User: The target is Migration and invasion enhancer 1, from Pancrustacea: MTKVDVEYCGVCNYKRKCQELAQTVKSLCPDIDVHCHQGRRGSFEVTINDTLVHSKLQSMAFPDFQDVAQTVKDVDDGKKSPTSVSQQPITDCNLM
The starting antibody Fv is: VH: EVQLVESGGGLVKPGGSLRLSCAASGFTFRNYDMSWVRQTPEKRLEWVATILRVFGEKYFPDSVQGRFTISRDNAKNSLYLQMNSLRAEDTAVYYCARLPPEDTDEDESSWGQGTTVTVSS VL: DIVMTQTPLSLSVTPGQPASISCKSSQSLQRSSGKNQLNWYLQKPGQSPQLLIYLASNRASGVPDRFSGSGSGTDFTLKISRVEAEDVGVYYCLQDIESPLTFGGGTKVEIK

In silico complex, binder last:
């Protein structure tokens, strides 16, 4: 079973973002749970089968949630290894 | 020898605005997340705002979201809190603070002496 | 919001005797790494808060070894092995694992 883990910044209130990602993955992969856990300030770090596919700490951006879900599906189907995902634009008011 | 010195407090009517400043010295300011914490007249401590060191991301409790903003000027070693639409419940001593680092054995924390904000009719 | 409950609300201690302060959180403060995001502060009379303990059990620089922190998850304790006159003030715990950051209500320590 494909393992999806997310380290998120709890003090940044990114738990809701992680729950949104989990719902997006579930919609494409009903049997796959995203494991969200609190971590470093500013983090939103996504791993699939222990491979880092997105780092907010490096990029400043959240990942594209649909691309994460599609990548999880392709990995779970045996079509590819975990690879880096595309990013959202940086538009959050918290950066102002 | 770390120092944080707040200024800009005062008496203001409800709905008014104030801008608080914090002058930092004795450490490499740009390397640290910075926060404002307030102490109410009842002596309760309440977190008000944090701004991160690298990307300047900022976050706030719901009680001040949309009314307060935090900013920093790394060239001037200064932290700011812009407070708008002030309410009586914002009355407090406001501290500039460097809270301890996340998930590390480093122990650096410092608070200034505080500046008093009074919101009263 | 994570509620931080401190007990007792106040404590009157004979000099040289031990003191113990409890901080309980409504949710776990333990990260997946095993570290607990719980800090202890002392506010001496007329002063701003100063850090005593970070990550539940680490003493901050310059803090005497009579101060110790312990606990995990939701239950944390600050101990002072021999209370001295300069230890008088209000002690606060702080969680910074999840927004909003929340403090305990404080424990006032006095000398008998």
């Amino acid at each position: 079973m494909t393992k999806v883990d997310v380290e998120y910044c709890g003090v940044c209130n990114y738990k809701r973002k992680c729950q949104e990602l989990a719902q997006t993955v579930k919609s494409l992969c009903p049997d796959i749970d995203v494991h969200c856990h609190q971590g470093r300030r500013g983090s939103f770090e996504v791993t699939i089968n222990d491979t880092l596919v997105h780092s907010k700490l490096q990029s400043m951006a959240f990942p594209d949630f649909q691309d994460v879900a599609q990548t999880v599906k392709d990995v779970d189907d045996g079509k590819k290894s975990p690879t880096s995902v595309s990013q959202q634009p940086i538009t959050d008011c918290n950066l102002m | 020898e770390v120092q944080l010195v707040e200024s800009g407090g005062g008496l203001v009517k409800p709905g008014g605005s104030l801008r608080l400043s914090c002058a930092a010295s004795g450490f490499t300011f740009r390397n640290y997340d910075m926060s404002w914490v307030r102490q109410t007249p009842e002596k309760r401590l309440e977190w008000v705002a944090t701004i991160l060191r690298v990307f300047g991301e900022k976050y706030f409790p719901d009680s001040v979201q949309g009314r307060f903003t935090i900013s920093r000027d790394n060239a001037k070693n200064s932290l700011y809190l812009q407070m708008n639409s002030l309410r009586a419940e914002d009355t407090a001593v406001y501290y500039c603070a460097r809270l301890p680092p996340e998930d590390t054995d480093e122990d650096e924390s410092s608070w200034g002496q505080g500046t008093t904000v009074t919101v009263s009719s | 919001d994570i509620v931080m409950t401190q007990t007792p609300l106040s404590l009157s201690v004979t000099p040289g005797q031990p003191a113990s302060i409890s901080c309980k959180s409504s949710q776990s403060l333990q990260r997946s790494s095993g570290k607990n995001q719980l800090n202890w502060y002392l506010q001496k009379p007329g002063q701003s808060p100063q850090l005593l303990i970070y990550l539940a059990s680490n003493r901050a620089s310059g803090v005497p070894d009579r101060f110790s922190g312990s606990g995990s998850g939701t239950d944390f304790t600050l101990k002072i092995s021999r209370v001295e006159a300069e230890d008088v003030g209000v002690y606060y715990c702080l969680q910074d694992i999840e927004s909003p950051l929340t403090f305990g209500g404080g424990t006032k320590v006095e000398i008998k």
Where do they meet?

Advisor: Target Arg41 pairs with VH Asp33 and VL Asp96. VL CDR3 lies against target Gly10 and Val11, while VH CDR2 reaches target Tyr14, Lys56 and Met60. Numbering is sequential along each chain. All structures and binding effects here are predictions, and experiments might disagree.

User: VH Leu52 rests against target Arg41, and VH Lys58 contacts target Asn94 and Met96. Does VH L52G+K58Y leave affinity intact?

Advisor: No, predicted affinity drops. No reliable pose emerges, so lost packing around target Arg41 is only a possible cause.

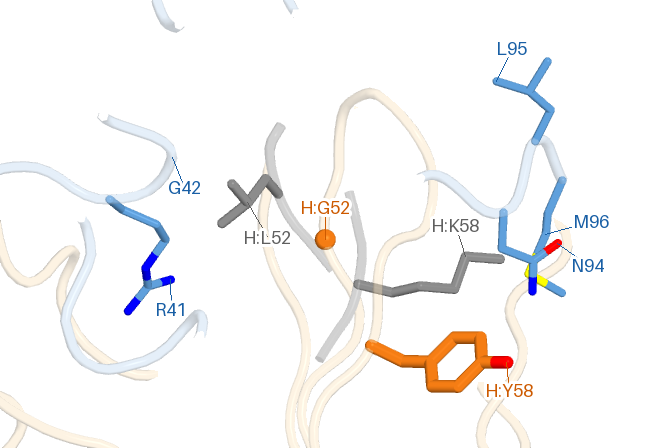
VH L52G+K58Y near target Arg41, Asn94 and Met96, with old side chains gray, new ones orange and target residues blue. Only one of the repeated predictions is pictured each time, with dashes for its possible hydrogen bonds; only those that persist from model to model count as bonds in the text.

User: VH Glu57 bonds to target Tyr14 and Lys56, and VL Ser99 to the backbone of target Gly10 and Val11. Could VH E57Q + VL S99F weaken the interaction?

Advisor: Yes, it is predicted to weaken greatly. The pose is uncertain, but phenylalanine may be too bulky so near the target backbone.

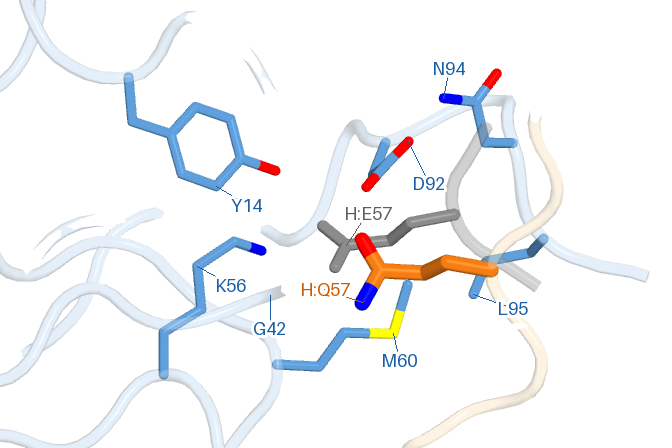
VH E57Q near target Tyr14 and Lys56.

User: VH Glu102 touches target Arg40 and Arg41, and VL Ser99 also touches target Asn13. True or false: VH E102D + VL S99D would boost affinity.

Advisor: False; predicted affinity stays level. Both aspartates keep hydrogen bonds to the target backbone, at Arg41 and Gly10 respectively, which may preserve the essentials. The start remains the working design.

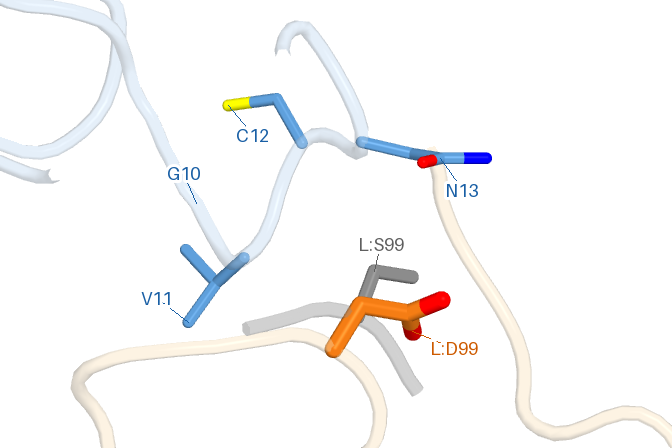
VL S99D near target Gly10 and Val11.

User: VH Leu52 meets target Arg41, and VL Leu101 meets target Val11. Tell me what VH L52G + VL L101F does to affinity.

Advisor: It lowers predicted affinity sharply, leaving no dependable pose. Glycine may open a gap while phenylalanine crowds target Val11.

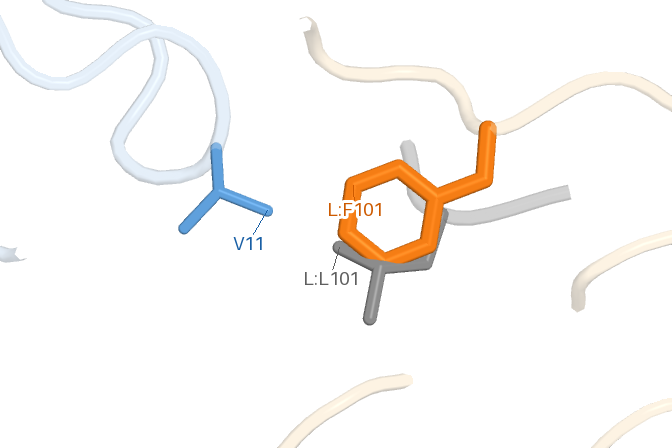
VL L101F beside target Val11.

User: VH Phe55 lies against target Met60, and VH Glu57 pairs with target Lys56. Is VH F55K+E57T expected to enhance or reduce affinity?

Advisor: Neither is expected, so it is not kept. VH Lys55 touches target Met60, Asp92 and Cys93, and VH Thr57 hydrogen-bonds to that aspartate, perhaps offsetting the lost salt bridge.

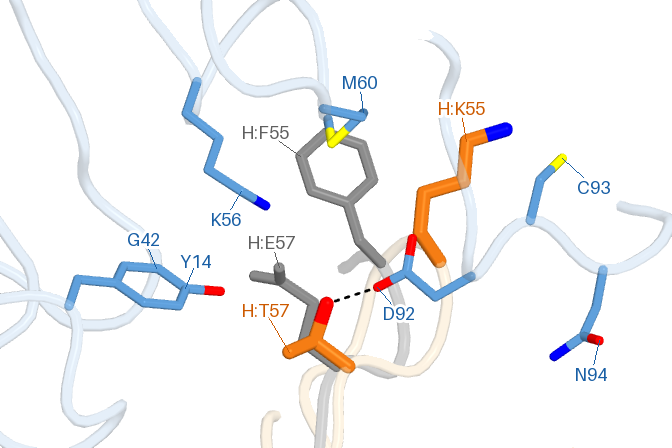
VH F55K+E57T near target Lys56, Met60 and Asp92.

User: VH Asp33 and VL Asp96 both form salt bridges with target Arg41. Good or bad for binding: VH D33L + VL D96W?

Advisor: Very bad, by prediction. No pose is trustworthy, but these hydrophobic replacements would plausibly leave the arginine's charge uncompensated.

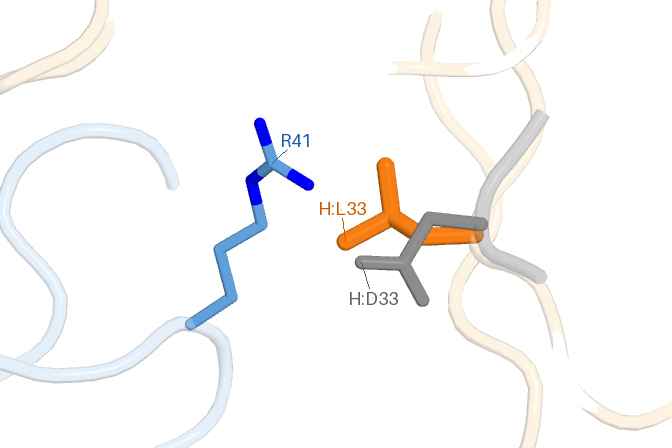
VH D33L beside target Arg41, overlaid on the earlier pose.

User: VH Glu57 bonds to target Tyr14 and Lys56, and VH Lys58 to target Asn94 and Met96. Does VH E57N+K58R leave affinity intact?

Advisor: Yes, predicted affinity holds, and the working design stays. VH Asn57 keeps the bond to target Tyr14, while VH Arg58 finds no lasting partner, suggesting the lost contacts are dispensable.

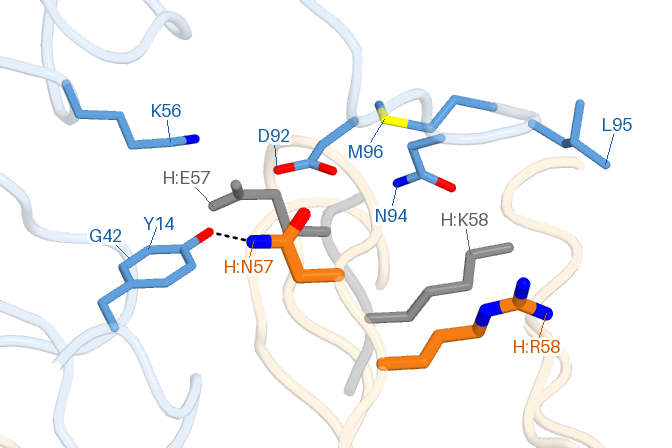
VH E57N+K58R near target Tyr14, Asp92 and Asn94.

User: VH Asp33 pairs with target Arg41, whose backbone bonds to VH Glu102. Could VH D33G+E102R weaken the interaction?

Advisor: Yes, a large loss is predicted, with no settled pose. Removing two acids and adding a positive charge probably suits this arginine-bearing loop poorly.

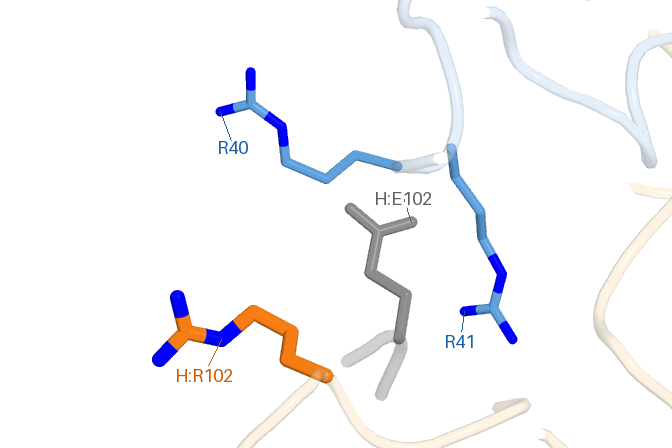
VH E102R near target Arg40 and Arg41, overlaid on the earlier pose.

User: VH Tyr59 covers target Val11 and Cys12, while VL Glu98 only grazes the target. True or false: VH Y59K + VL E98D would boost affinity.

Advisor: False; computed affinity falls steeply. The new contacts are unclear, though losing an aromatic ring over a nonpolar patch could explain it.

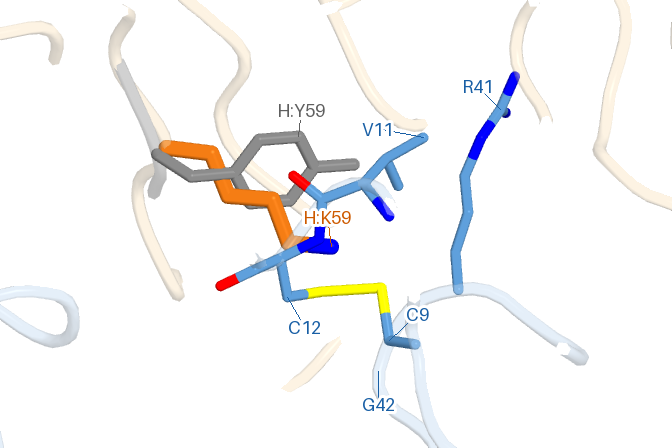
VH Y59K near target Val11 and Cys12, overlaid on the earlier pose.

User: VH Leu52 touches target Arg41, and VL Ser99 bonds to target Gly10 and Val11. What does VH L52V + VL S99A do to affinity?

Advisor: It lowers predicted affinity. Without a reliable pose, valine's shorter reach and the missing serine hydroxyl both remain candidate causes.

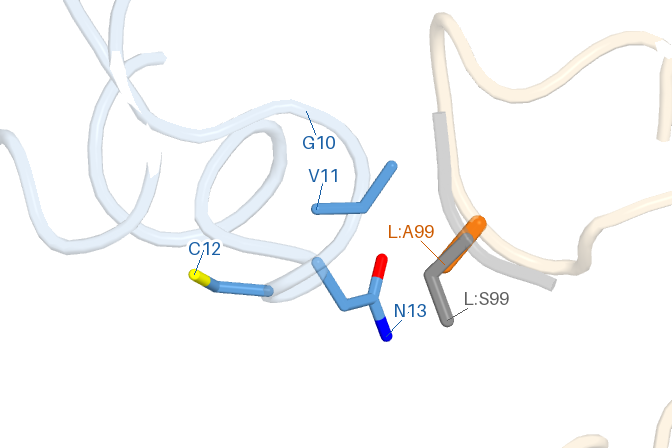
VL S99A near target Gly10 and Val11.

User: VH Phe55 contacts target Met60, and VH Glu57 bonds to target Tyr14 and Lys56. Should VH F55D+E57I enhance or reduce affinity?

Advisor: Neither, by prediction, so it is set aside. VH Asp55 takes over both bonds, though close to the like-charged target Asp92, and VH Ile57 leans on target Tyr14. The acid's role apparently can move between positions.

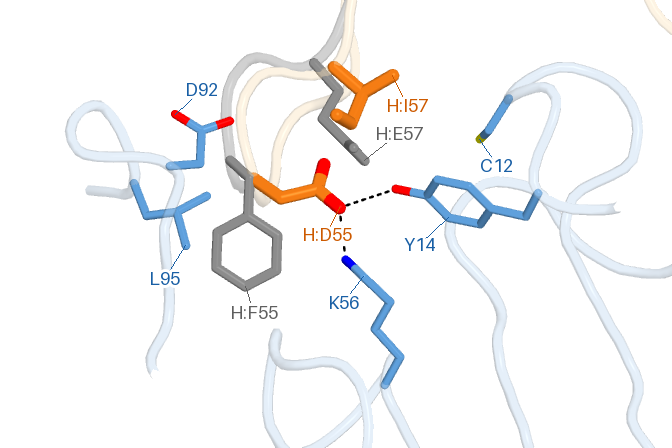
VH F55D+E57I near target Tyr14, Lys56 and Asp92, with the old binder overlaid on the new pose.

User: VH Tyr59 and VL Ser99 both touch target Val11. Good or bad for binding: VH Y59E + VL S99D?

Advisor: Very bad in the predictions, with no clear pose. VL S99D is tolerated in the third round, so suspicion falls on replacing the ring with a charge.

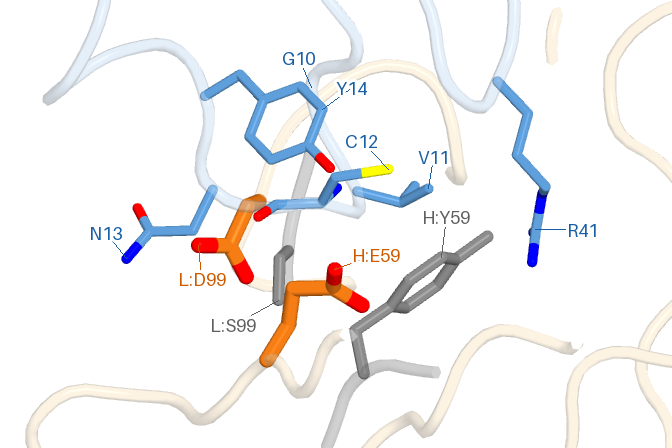
VH Y59E + VL S99D near target Val11, Cys12 and Tyr14.

User: VL Ile97 rests on target Gln38, which VL Glu98 only brushes. Does VL I97L+E98D leave affinity intact?

Advisor: Predicted affinity actually increases, and this becomes the working design. VL Leu97 still meets target Gln38 and VL Asp98 remains marginal, so the contacts do not explain the gain.

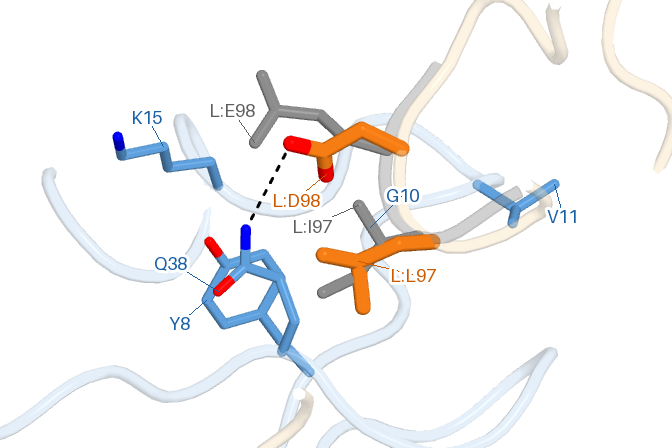
VL I97L+E98D near target Gly10, Val11 and Gln38.

User: VH Phe55 now touches target Met60, Ile90 and Leu95, while VH Gly56 hardly reaches the target. Could VH F55R+G56Q weaken the interaction?

Advisor: Unlikely; predicted binding stays similar, and the pair is not kept. VH Arg55 bonds to the backbone of target Met60 but approaches positive Lys56, effects that may cancel. VH Gln56 stays peripheral.

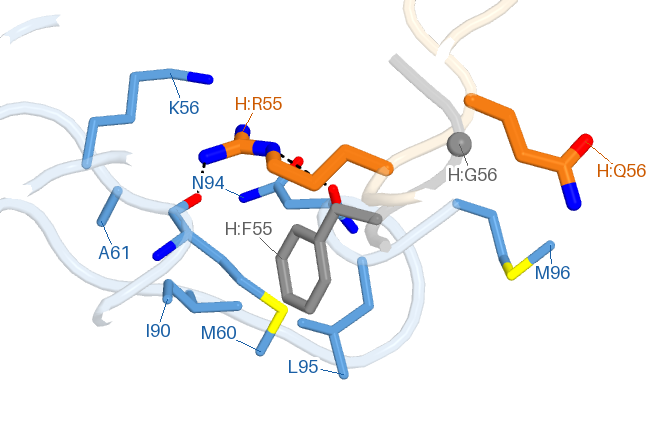
VH F55R+G56Q near target Lys56, Met60 and Leu95.

User: VH Glu102 contacts target Arg40 and Arg41, and VL Arg31 contacts target Gly39. True or false: VH E102D + VL R31L would boost affinity.

Advisor: False; predicted affinity goes down. VH Asp102 keeps those contacts, while VL Leu31 shifts to target Gln38. Since VH E102D is tolerated in the third round, losing the arginine seems the likelier cause.

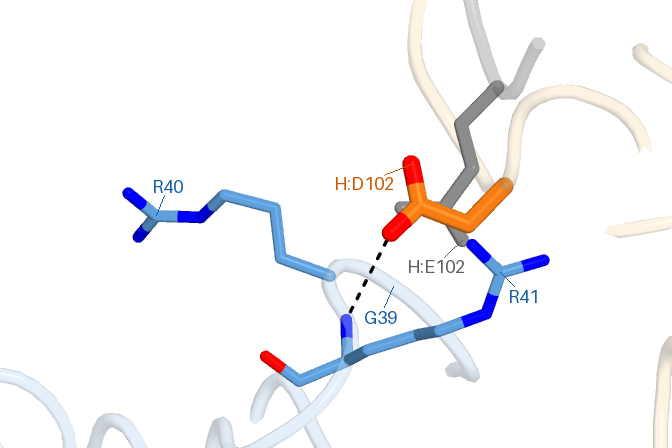
VH E102D near target Arg40 and Arg41, with the old binder overlaid on the new pose.

User: VH Tyr59 now touches target Cys12 and hydrogen-bonds to Tyr14, while VL Ser32 meets target His37 and Gln38. Tell me what VH Y59F + VL S32R does to affinity.

Advisor: It raises predicted affinity, and both mutations join the working design. VH Phe59 keeps the ring's packing without the hydroxyl, and VL Arg32 gains a salt bridge with target Asp5. That bridge may help, though neither mutation is tested alone.

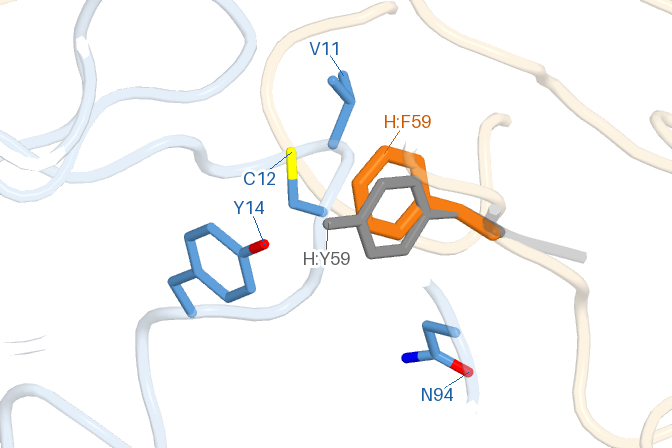
VH Y59F near target Cys12 and Tyr14.

User: VH Leu52 and Leu99 both lie against target Arg41. Is VH L52I+L99V expected to enhance or reduce affinity?

Advisor: It is expected to reduce it. Both replacements still touch the arginine, but its bridge to VL Asp96 disappears. Side chains that branch nearer the backbone may seat it less well.

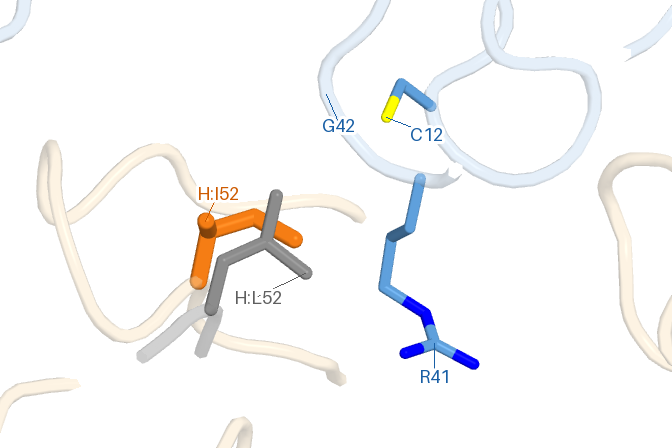
VH L52I near target Arg41 and Gly42.

User: VH Lys58 touches target Met96, and VH Glu102 now has both a salt bridge and a hydrogen bond with target Arg41. Good or bad for binding: VH K58R+E102Q?

Advisor: Good, by prediction, and both are kept. VH Gln102 retains the bond to the backbone of target Arg41 and touches Arg40, while VH Arg58 only skims target Asn94. VH Arg53 gains contacts with target Leu57 and Met60, which may outweigh target Arg41 losing its bridges to VH position 102 and VL Asp96. Neither mutation can be credited alone.

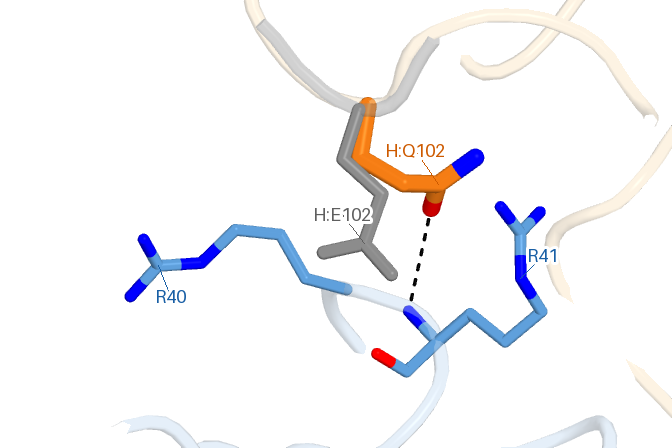
VH E102Q near target Arg40 and Arg41, with the old binder overlaid on the new pose.

User: Which design is best overall?

Advisor: The one carrying VH K58R+Y59F+E102Q and VL S32R+I97L+E98D, predicted to bind far better than the start, with a confidently modelled interface: VH: EVQLVESGGGLVKPGGSLRLSCAASGFTFRNYDMSWVRQTPEKRLEWVATILRVFGERFFPDSVQGRFTISRDNAKNSLYLQMNSLRAEDTAVYYCARLPPQDTDEDESSWGQGTTVTVSS VL: DIVMTQTPLSLSVTPGQPASISCKSSQSLQRRSGKNQLNWYLQKPGQSPQLLIYLASNRASGVPDRFSGSGSGTDFTLKISRVEAEDVGVYYCLQDLDSPLTFGGGTKVEIK

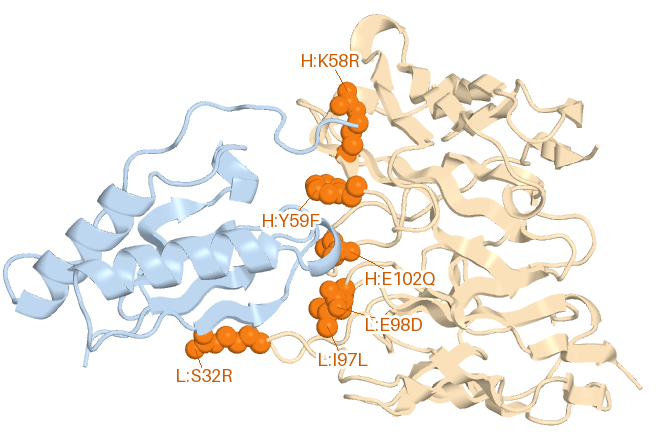
The final complex, with the target pale blue, the binder pale orange and changed side chains as orange spheres.

User: What does this target want from a binder?

Advisor: Around target Arg41, the predictions favor an acid at VH 33, leucine at VH 52 and a hydrogen-bonding side chain at VH 102, which need not be charged. Across target Gly10 to Tyr14, they favor an aromatic ring at VH 59, a small polar residue at VL 99 and leucine at VL 101. Near target Asp5 and His37 to Gly39, they favor VL Arg31, Arg32, Leu97 and Asp98. VH 55 to 58 is more forgiving.

They disfavor stripping the acids around target Arg41 in pairs, shrinking VH Leu52, putting a charge at VH 59, or placing bulky rings at VL 99 or 101. Because every round pairs two mutations, these preferences for single positions remain inferences.